Researcher: The target is tRNA threonylcarbamoyladenosine biosynthesis protein TsaE, from Trueperaceae.

Target sequence: MICSIKLESLEATNLLASTILRKCSFGSLLLLTGPMGIGKTTLVQYIAAQLHSKARVTSPTYTLIHEYPTSSGVLTHIDAFQLPGSESLIRFGLDDYLERSRLVVVEWGEDLRKPYPEAMHIDLVSHDGIRVAQIFIPRTHQRKVAE

Starting minibinder sequence: EVEFRFREEGGRLYLYVRQNGRERRYRVLEIEYDDNNRVVLVRAEDDDDDDDYELIIIFARARR

A model of the two together, with the target as the first chain:
């Protein structure tokens, strides 16, 4: 493992996190997809850091939902891996989380794309030995927020 | 697995993305390069009427 490789990876993850926060206002939904271990939870760590959270970000795979206080509201971190489908979160009150969270991030959230067409979706993949983030921003995603 | 292909058509630059056996075409709006002239970011928009979104691709190179 080479130090320069890790540094470049961290810079790309920071760029991705800042891009997300520029495009996501209060109450936005972010869907993360990609294979296990590709870096989804690491991305949430960077988002939390840029929102000035003191919380330790960990994978909520078994607990389903983690909530992290931040300087601009709650960062809600959900892992739908254990659910029969991520649309089950609608029945668990996803809309209530959206109303009270700075950002709701759902790992393994593919099934929410149709019921939430305004959600930003990021697919983390590998291409020819490098990591690639595909960021899908619906044109209706940029809702104005009073401050 | 994702495959990317750039193609110039009618004086415009397009990005073709093949994933899960499906291929989509995006109109390229911006390309950013690193110091080695490798693409690090592509901004594009969906050209199809059913999927109206902006696509940003970030390449996380391990080195160089």
């Amino acid at each position: 493992m080479i130090c320069s490789i890790k540094l470049e990876s961290l810079e790309a993850t920071n760029l991705l996190a800042s891009t997300i926060l520029r495009k996501c206002s209060f109450g936005s939904l972010l869907l993360l997809t990609g294979p296990m271990g590709i870096g989804k939870t690491t991305l949430v760590q960077y988002i939390a850091a840029q929102l000035h959270s003191k919380a330790r970000v960990t994978s909520p795979t078994y607990t389903l939902i983690h909530e992290y206080p931040t300087s601009s509201g709650v960062l809600t971190h959900i892992d739908a891996f254990q659910l029969p489908g991520s649309e089950s979160l609608i029945r668990f009150g996803l809309d209530d989380y959206l109303e009270r969270s700075r950002l709701v991030v759902v790992e393994w959230g593919e099934d929410l794309r149709k019921p939430y067409p305004e959600a930003m979706h990021i697919d983390l993949v590998s291409h020819d030995g490098i990591r690639v983030a595909q960021i899908f921003i619906p044109r209706t995603h940029q809702r104005k927020v009073a401050e | 697995e994702v495959e990317f292909r750039f193609r110039e058509e009618g004086g415009r630059l397009y990005l073709y993305v093949r994933q899960n056996g499906r291929e989509r075409r995006y109109r390229v709006l911006e390309i950013e390069y690193d110091d080695n002239n490798r693409v690090v970011l592509v901004r594009a928009e969906d050209d199809d009427d059913d999927d109206d979104y902006e696509l940003i691709i970030i390449f996380a190179r391990a080195r160089r």

Modeller: Structures and outcomes here are computed rather than measured, so every statement about binding is a prediction.

Researcher: With the starting binder as the template, the first trial is D46N+I58Q. How does it fare?

Modeller: Predicted binding is about the same. Binder position 46 has no steady contact either way. Q58 gives up isoleucine's packing against target L15, L16 and I135, but keeps the backbone hydrogen bond to A133 and adds a bond to the backbone of A12, which may compensate.

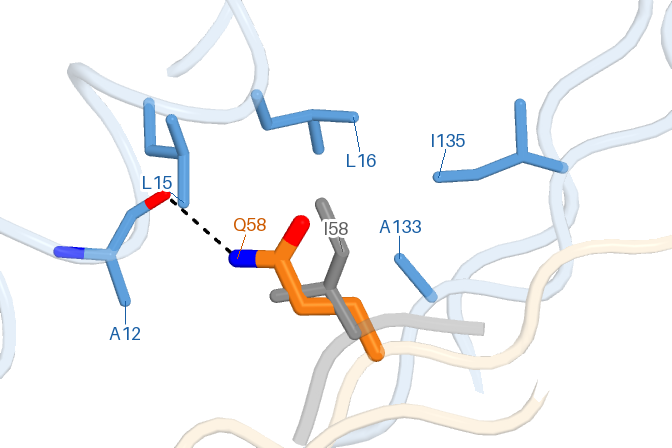
I58Q near target A12, L15, L16 and I135, with the old side chain gray, the new one orange and target residues blue. Dashes in these pictures mark polar contacts in a single prediction; some don't hold up in repeat predictions, and the text doesn't count them.

Researcher: What about A60G+A62P?

Modeller: The complex is predicted to be about as stable. G60 loses packing against target R131 but retains their backbone hydrogen bond, while position 62 moves its contact from target I5 to I130. The template stays.

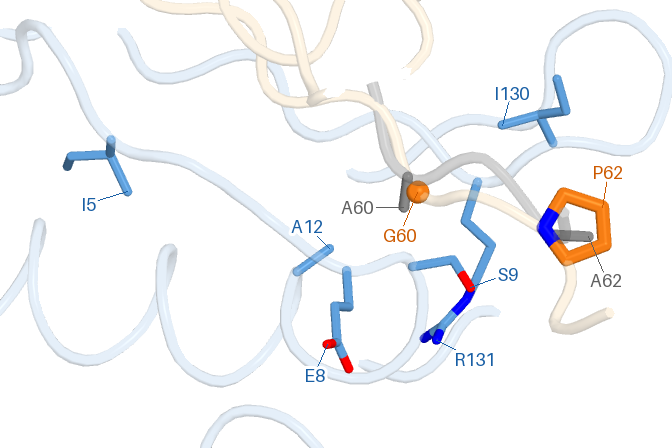
A60G and A62P with target I5, A12, I130 and R131.

Researcher: And V2A, in the binder's opening loop?

Modeller: No real difference is expected. Alanine still rests against target V125 and bonds to H127, and it adds a backbone hydrogen bond with S126. Valine's extra bulk seems dispensable.

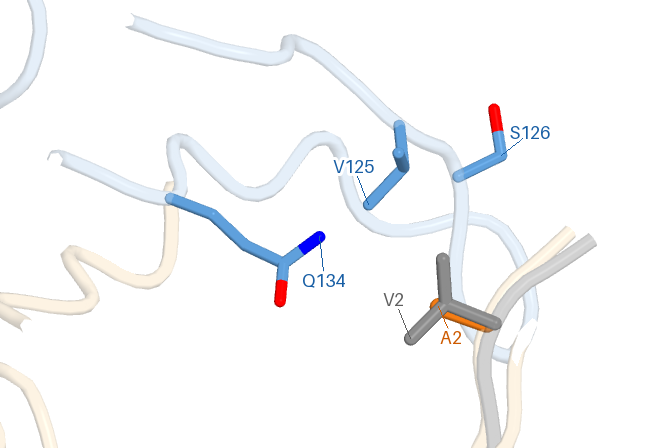
V2A beside target V125 and S126.

Researcher: How does F4L+E54F do?

Modeller: It is predicted to destabilize the complex. The model cannot place this binder reliably, so the new contacts are unknown. In the template, F4 lies against target H127 and V132, and E54 forms a salt bridge with target K23. Losing either the ring or the charge could be responsible.

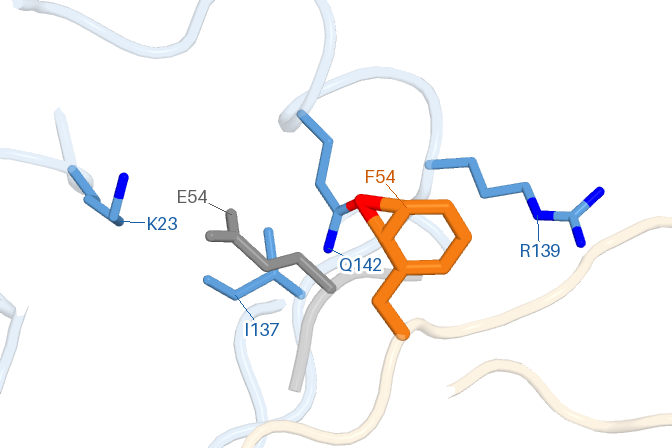
E54F with target K23, I137, R139 and Q142.

Researcher: What happens with V2Y+I58Y?

Modeller: This is expected to be a weaker binder, again without a trustworthy pose. Tyrosine may be too bulky for the space among target L15, L16 and I135, which accepts isoleucine or glutamine. It could also disturb position 2's contacts with target V125 and H127.

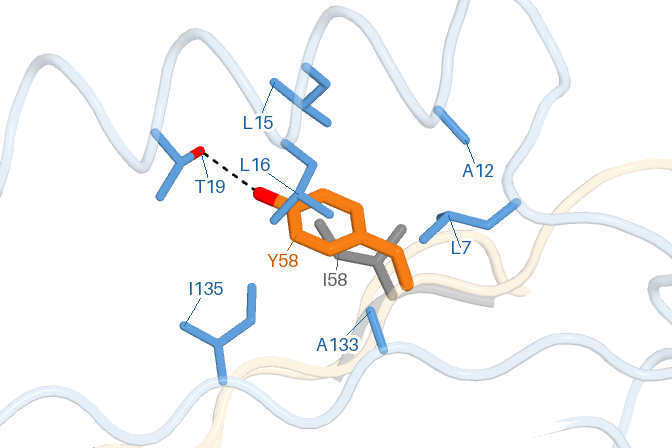
I58Y among target L15, L16, A133 and I135.

Researcher: And E32F, on the binder's third strand?

Modeller: That is predicted to bind more tightly, and it becomes the template. Glutamate had no steady contact, whereas phenylalanine packs against target I5, and neighboring binder Y33 gains a backbone hydrogen bond with I5. The ring probably covers a hydrophobic surface and helps the strands pair.

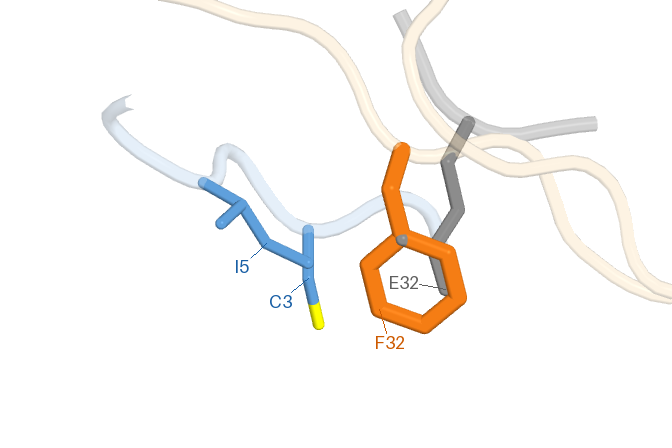
E32F near target C3 and I5.

Researcher: What does Y33I do next door?

Modeller: It is predicted to bind more weakly, so the template keeps tyrosine. I33 preserves the backbone bond to target I5 and adds packing against I2, so the contacts don't explain the decline.

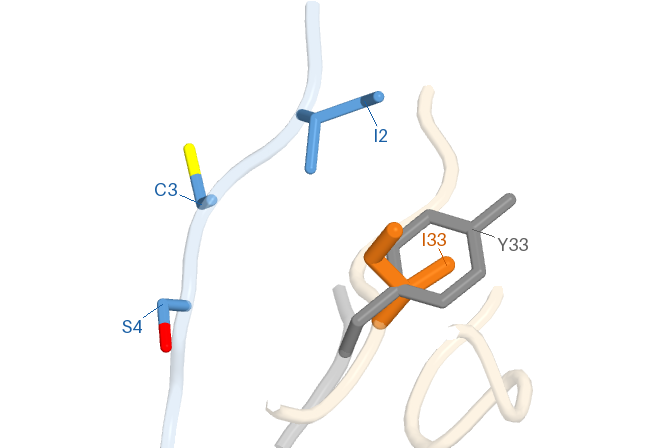
Y33I with target I2, C3 and S4.

Researcher: What about A60D?

Modeller: The change is predicted to stabilize the complex and is carried forward. Aspartate keeps alanine's packing and backbone bond with target R131, adds a salt bridge to it, and touches A12. Placing a negative charge beside that arginine plausibly explains the gain.

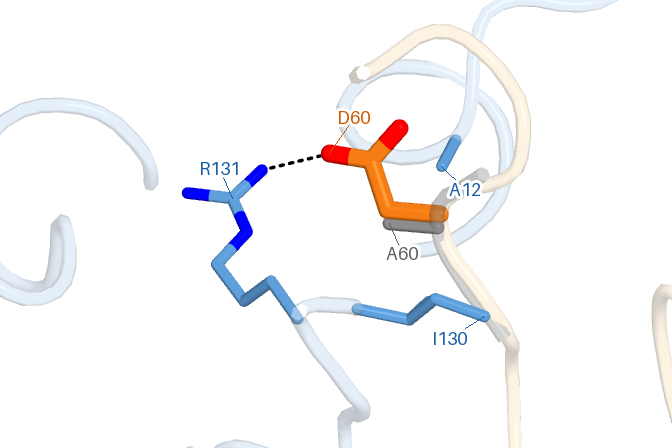
A60D with target A12, I130 and R131.

Researcher: How does I57V+R61Y compare?

Modeller: A stronger binder is expected, and both changes join the template. Position 57 only grazes target V132 and A133 with either residue. R61 hardly reached target I130, while Y61 packs against it, as binder F59 now does too. Better covering of that hydrophobic residue may help, though neither change is tested alone.

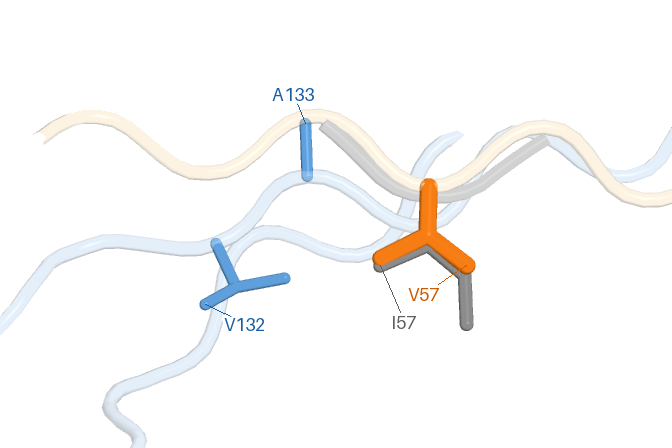
I57V beside target V132 and A133.

Researcher: And Y33I+D46P?

Modeller: Together they are predicted to bind more tightly, giving a new template. I33 keeps the packing on target S4 and backbone bonds to I5 and L7 that tyrosine has by now. It also packs against K6, which gains a salt bridge with binder D35. P46 loses aspartate's faint touch on target R139, and binder Y53 leaves P138. Since Y33I alone was unfavorable earlier, the gain may depend on proline or on the intervening changes.

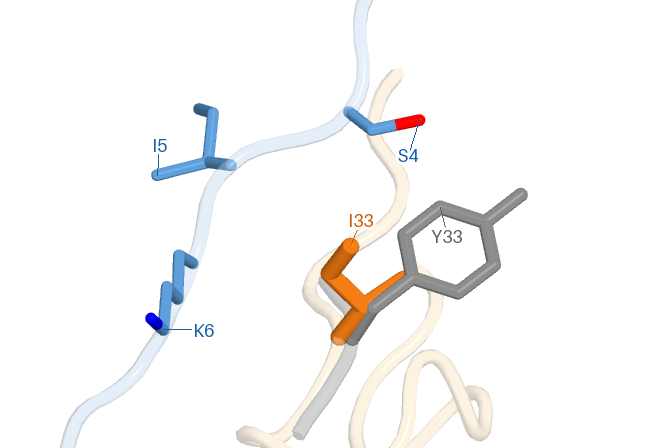
Y33I alongside target S4, I5 and K6.

Researcher: What follows from D35P, in the loop after that strand?

Modeller: The complex is predicted to be destabilized, and the template stands. Aspartate's packing and salt bridge with target K6 give way to a slight touch on L7. Binder V39 gains contact with target A12, but I31 and I33 lose their backbone bonds to I5, and I33 leaves K6. Proline's rigid backbone may pull the strand out of alignment.

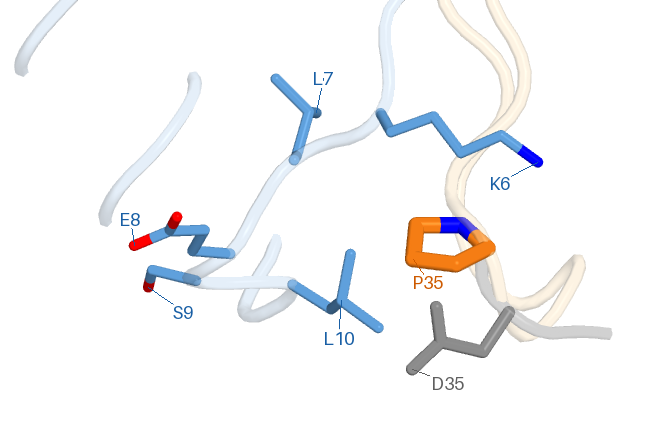
D35P near target K6, L7 and E8.

Researcher: What about E1S?

Modeller: Predicted binding is essentially unchanged. Either residue just brushes target S126. Binder D35 also loses its packing and salt bridge with target K6, suggesting that the lost strand pairing matters more in D35P.

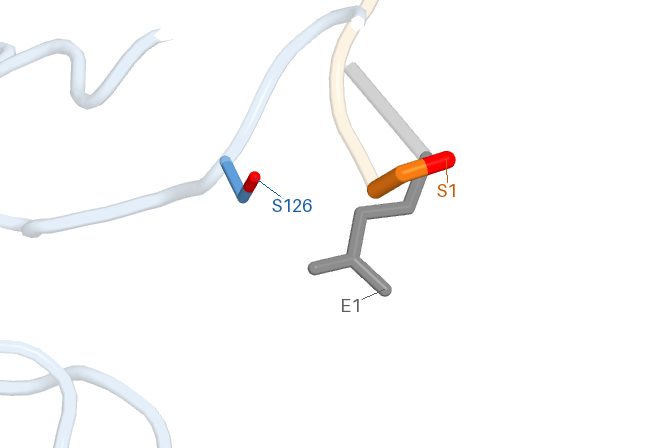
E1S beside target S126.

Researcher: And V2A+I31A?

Modeller: It is expected to bind about as well as the template. A2 retains the contacts with target V125 and H127. Position 31 switches its backbone bond from target I5 to C3 and packs against I2, apparently an even trade. The salt bridge from binder D35 disappears again.

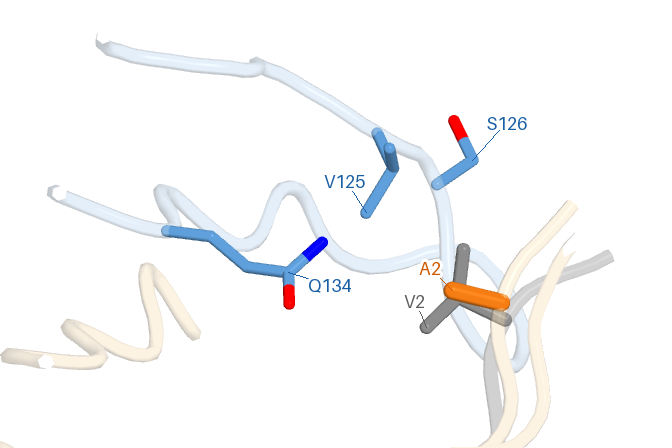
V2A with target V125, S126 and Q134.

Researcher: How about I31A+E45L?

Modeller: Stability is predicted to stay level. A31 again bonds to target C3, and L45 gives up glutamate's salt bridge with target R139. Binder I33 and E54 lose packing on target K6 and I137, respectively. The bridge may be expendable because binder D52 also pairs with R139.

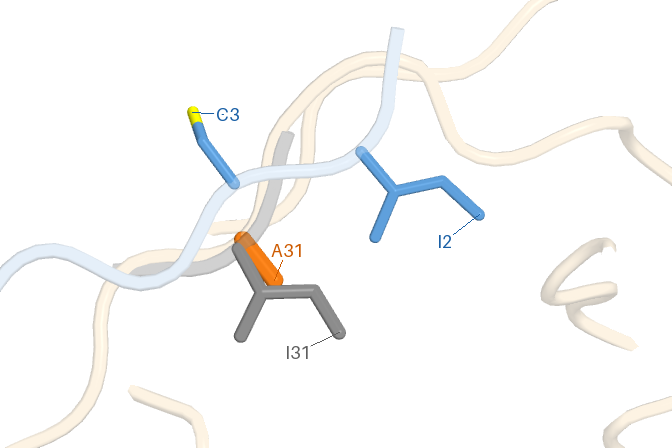
I31A next to target I2 and C3.

Researcher: What does V2A+D60G give?

Modeller: Neither tighter nor weaker binding is predicted, so the template stays. A2 keeps its contacts and adds the backbone bond to target S126. G60 retains only its backbone bond with target R131. Binder Y61 moves from target I130 to T13 and L16, I56 gains T19, and E54 loses its bond to Q142. The new packing may offset the missing salt bridge, so aspartate looks helpful but replaceable.

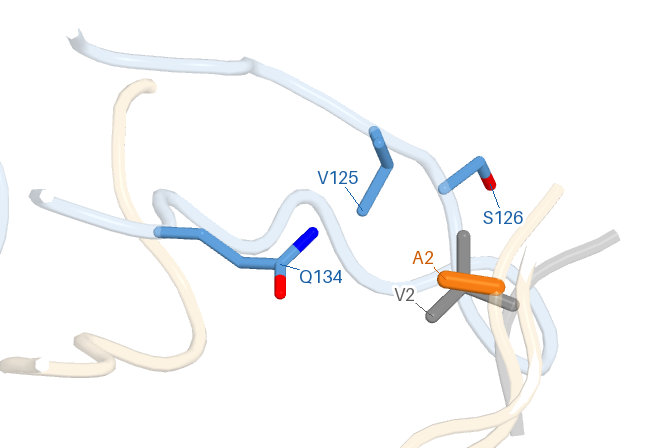
V2A near target V125 and S126.

Researcher: And E1D+F32L?

Modeller: Expected binding is much the same. D1 only skims target S126, as glutamate did, and binder D35 loses its contacts with target K6. L32 packs against target I5 and L7 just as phenylalanine does, suggesting that this position needs hydrophobic bulk but not necessarily a ring.

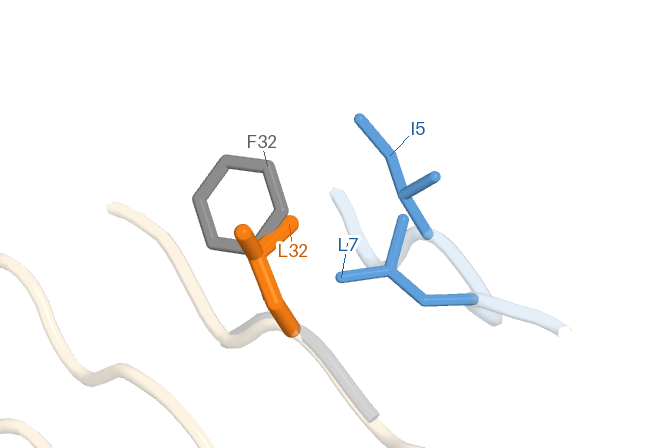
F32L against target I5 and L7.

Researcher: Which design is best overall?

Modeller: The template carrying E32F+Y33I+D46P+I57V+A60D+R61Y. It is predicted to bind far more tightly than the starting design, with a confidently modelled interface.

Final sequence: EVEFRFREEGGRLYLYVRQNGRERRYRVLEIFIDDNNRVVLVRAEPDDDDDDYELIVIFDYARR

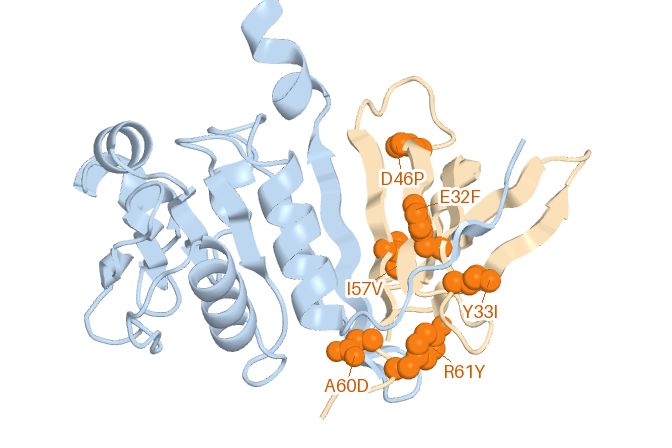
The final complex, with the target pale blue, the binder pale orange and side chains that differ from the start as orange spheres.

Researcher: What does this target want from a binder?

Modeller: The predictions favor backbone pairing along two target strands. Binder positions 54 to 60 follow target I137 to R131, with hydrophobic L55, I56, I58 and F59 packing alongside, although glutamine is tolerated at 58. Binder positions 31 to 33 pair around target I5, and a hydrophobic residue at 32, phenylalanine or leucine, covers I5 and L7.

Acidic side chains suit the target's basic residues: D60 for R131, E54 for K23 and D52 for R139. The salt bridges from 35, 45 and 60 can each be lost without a clear predicted cost in the combinations tried. The best design also places F4 against target H127 and V132, and Y61 against I130. Position 1 accepts small polar residues, and 2 and 31 accept alanine.

The predictions argue against proline at 35 and against F4L+E54F and V2Y+I58Y, without singling out either member of those pairs. Isoleucine at 33 is favored only together with P46 in the later template.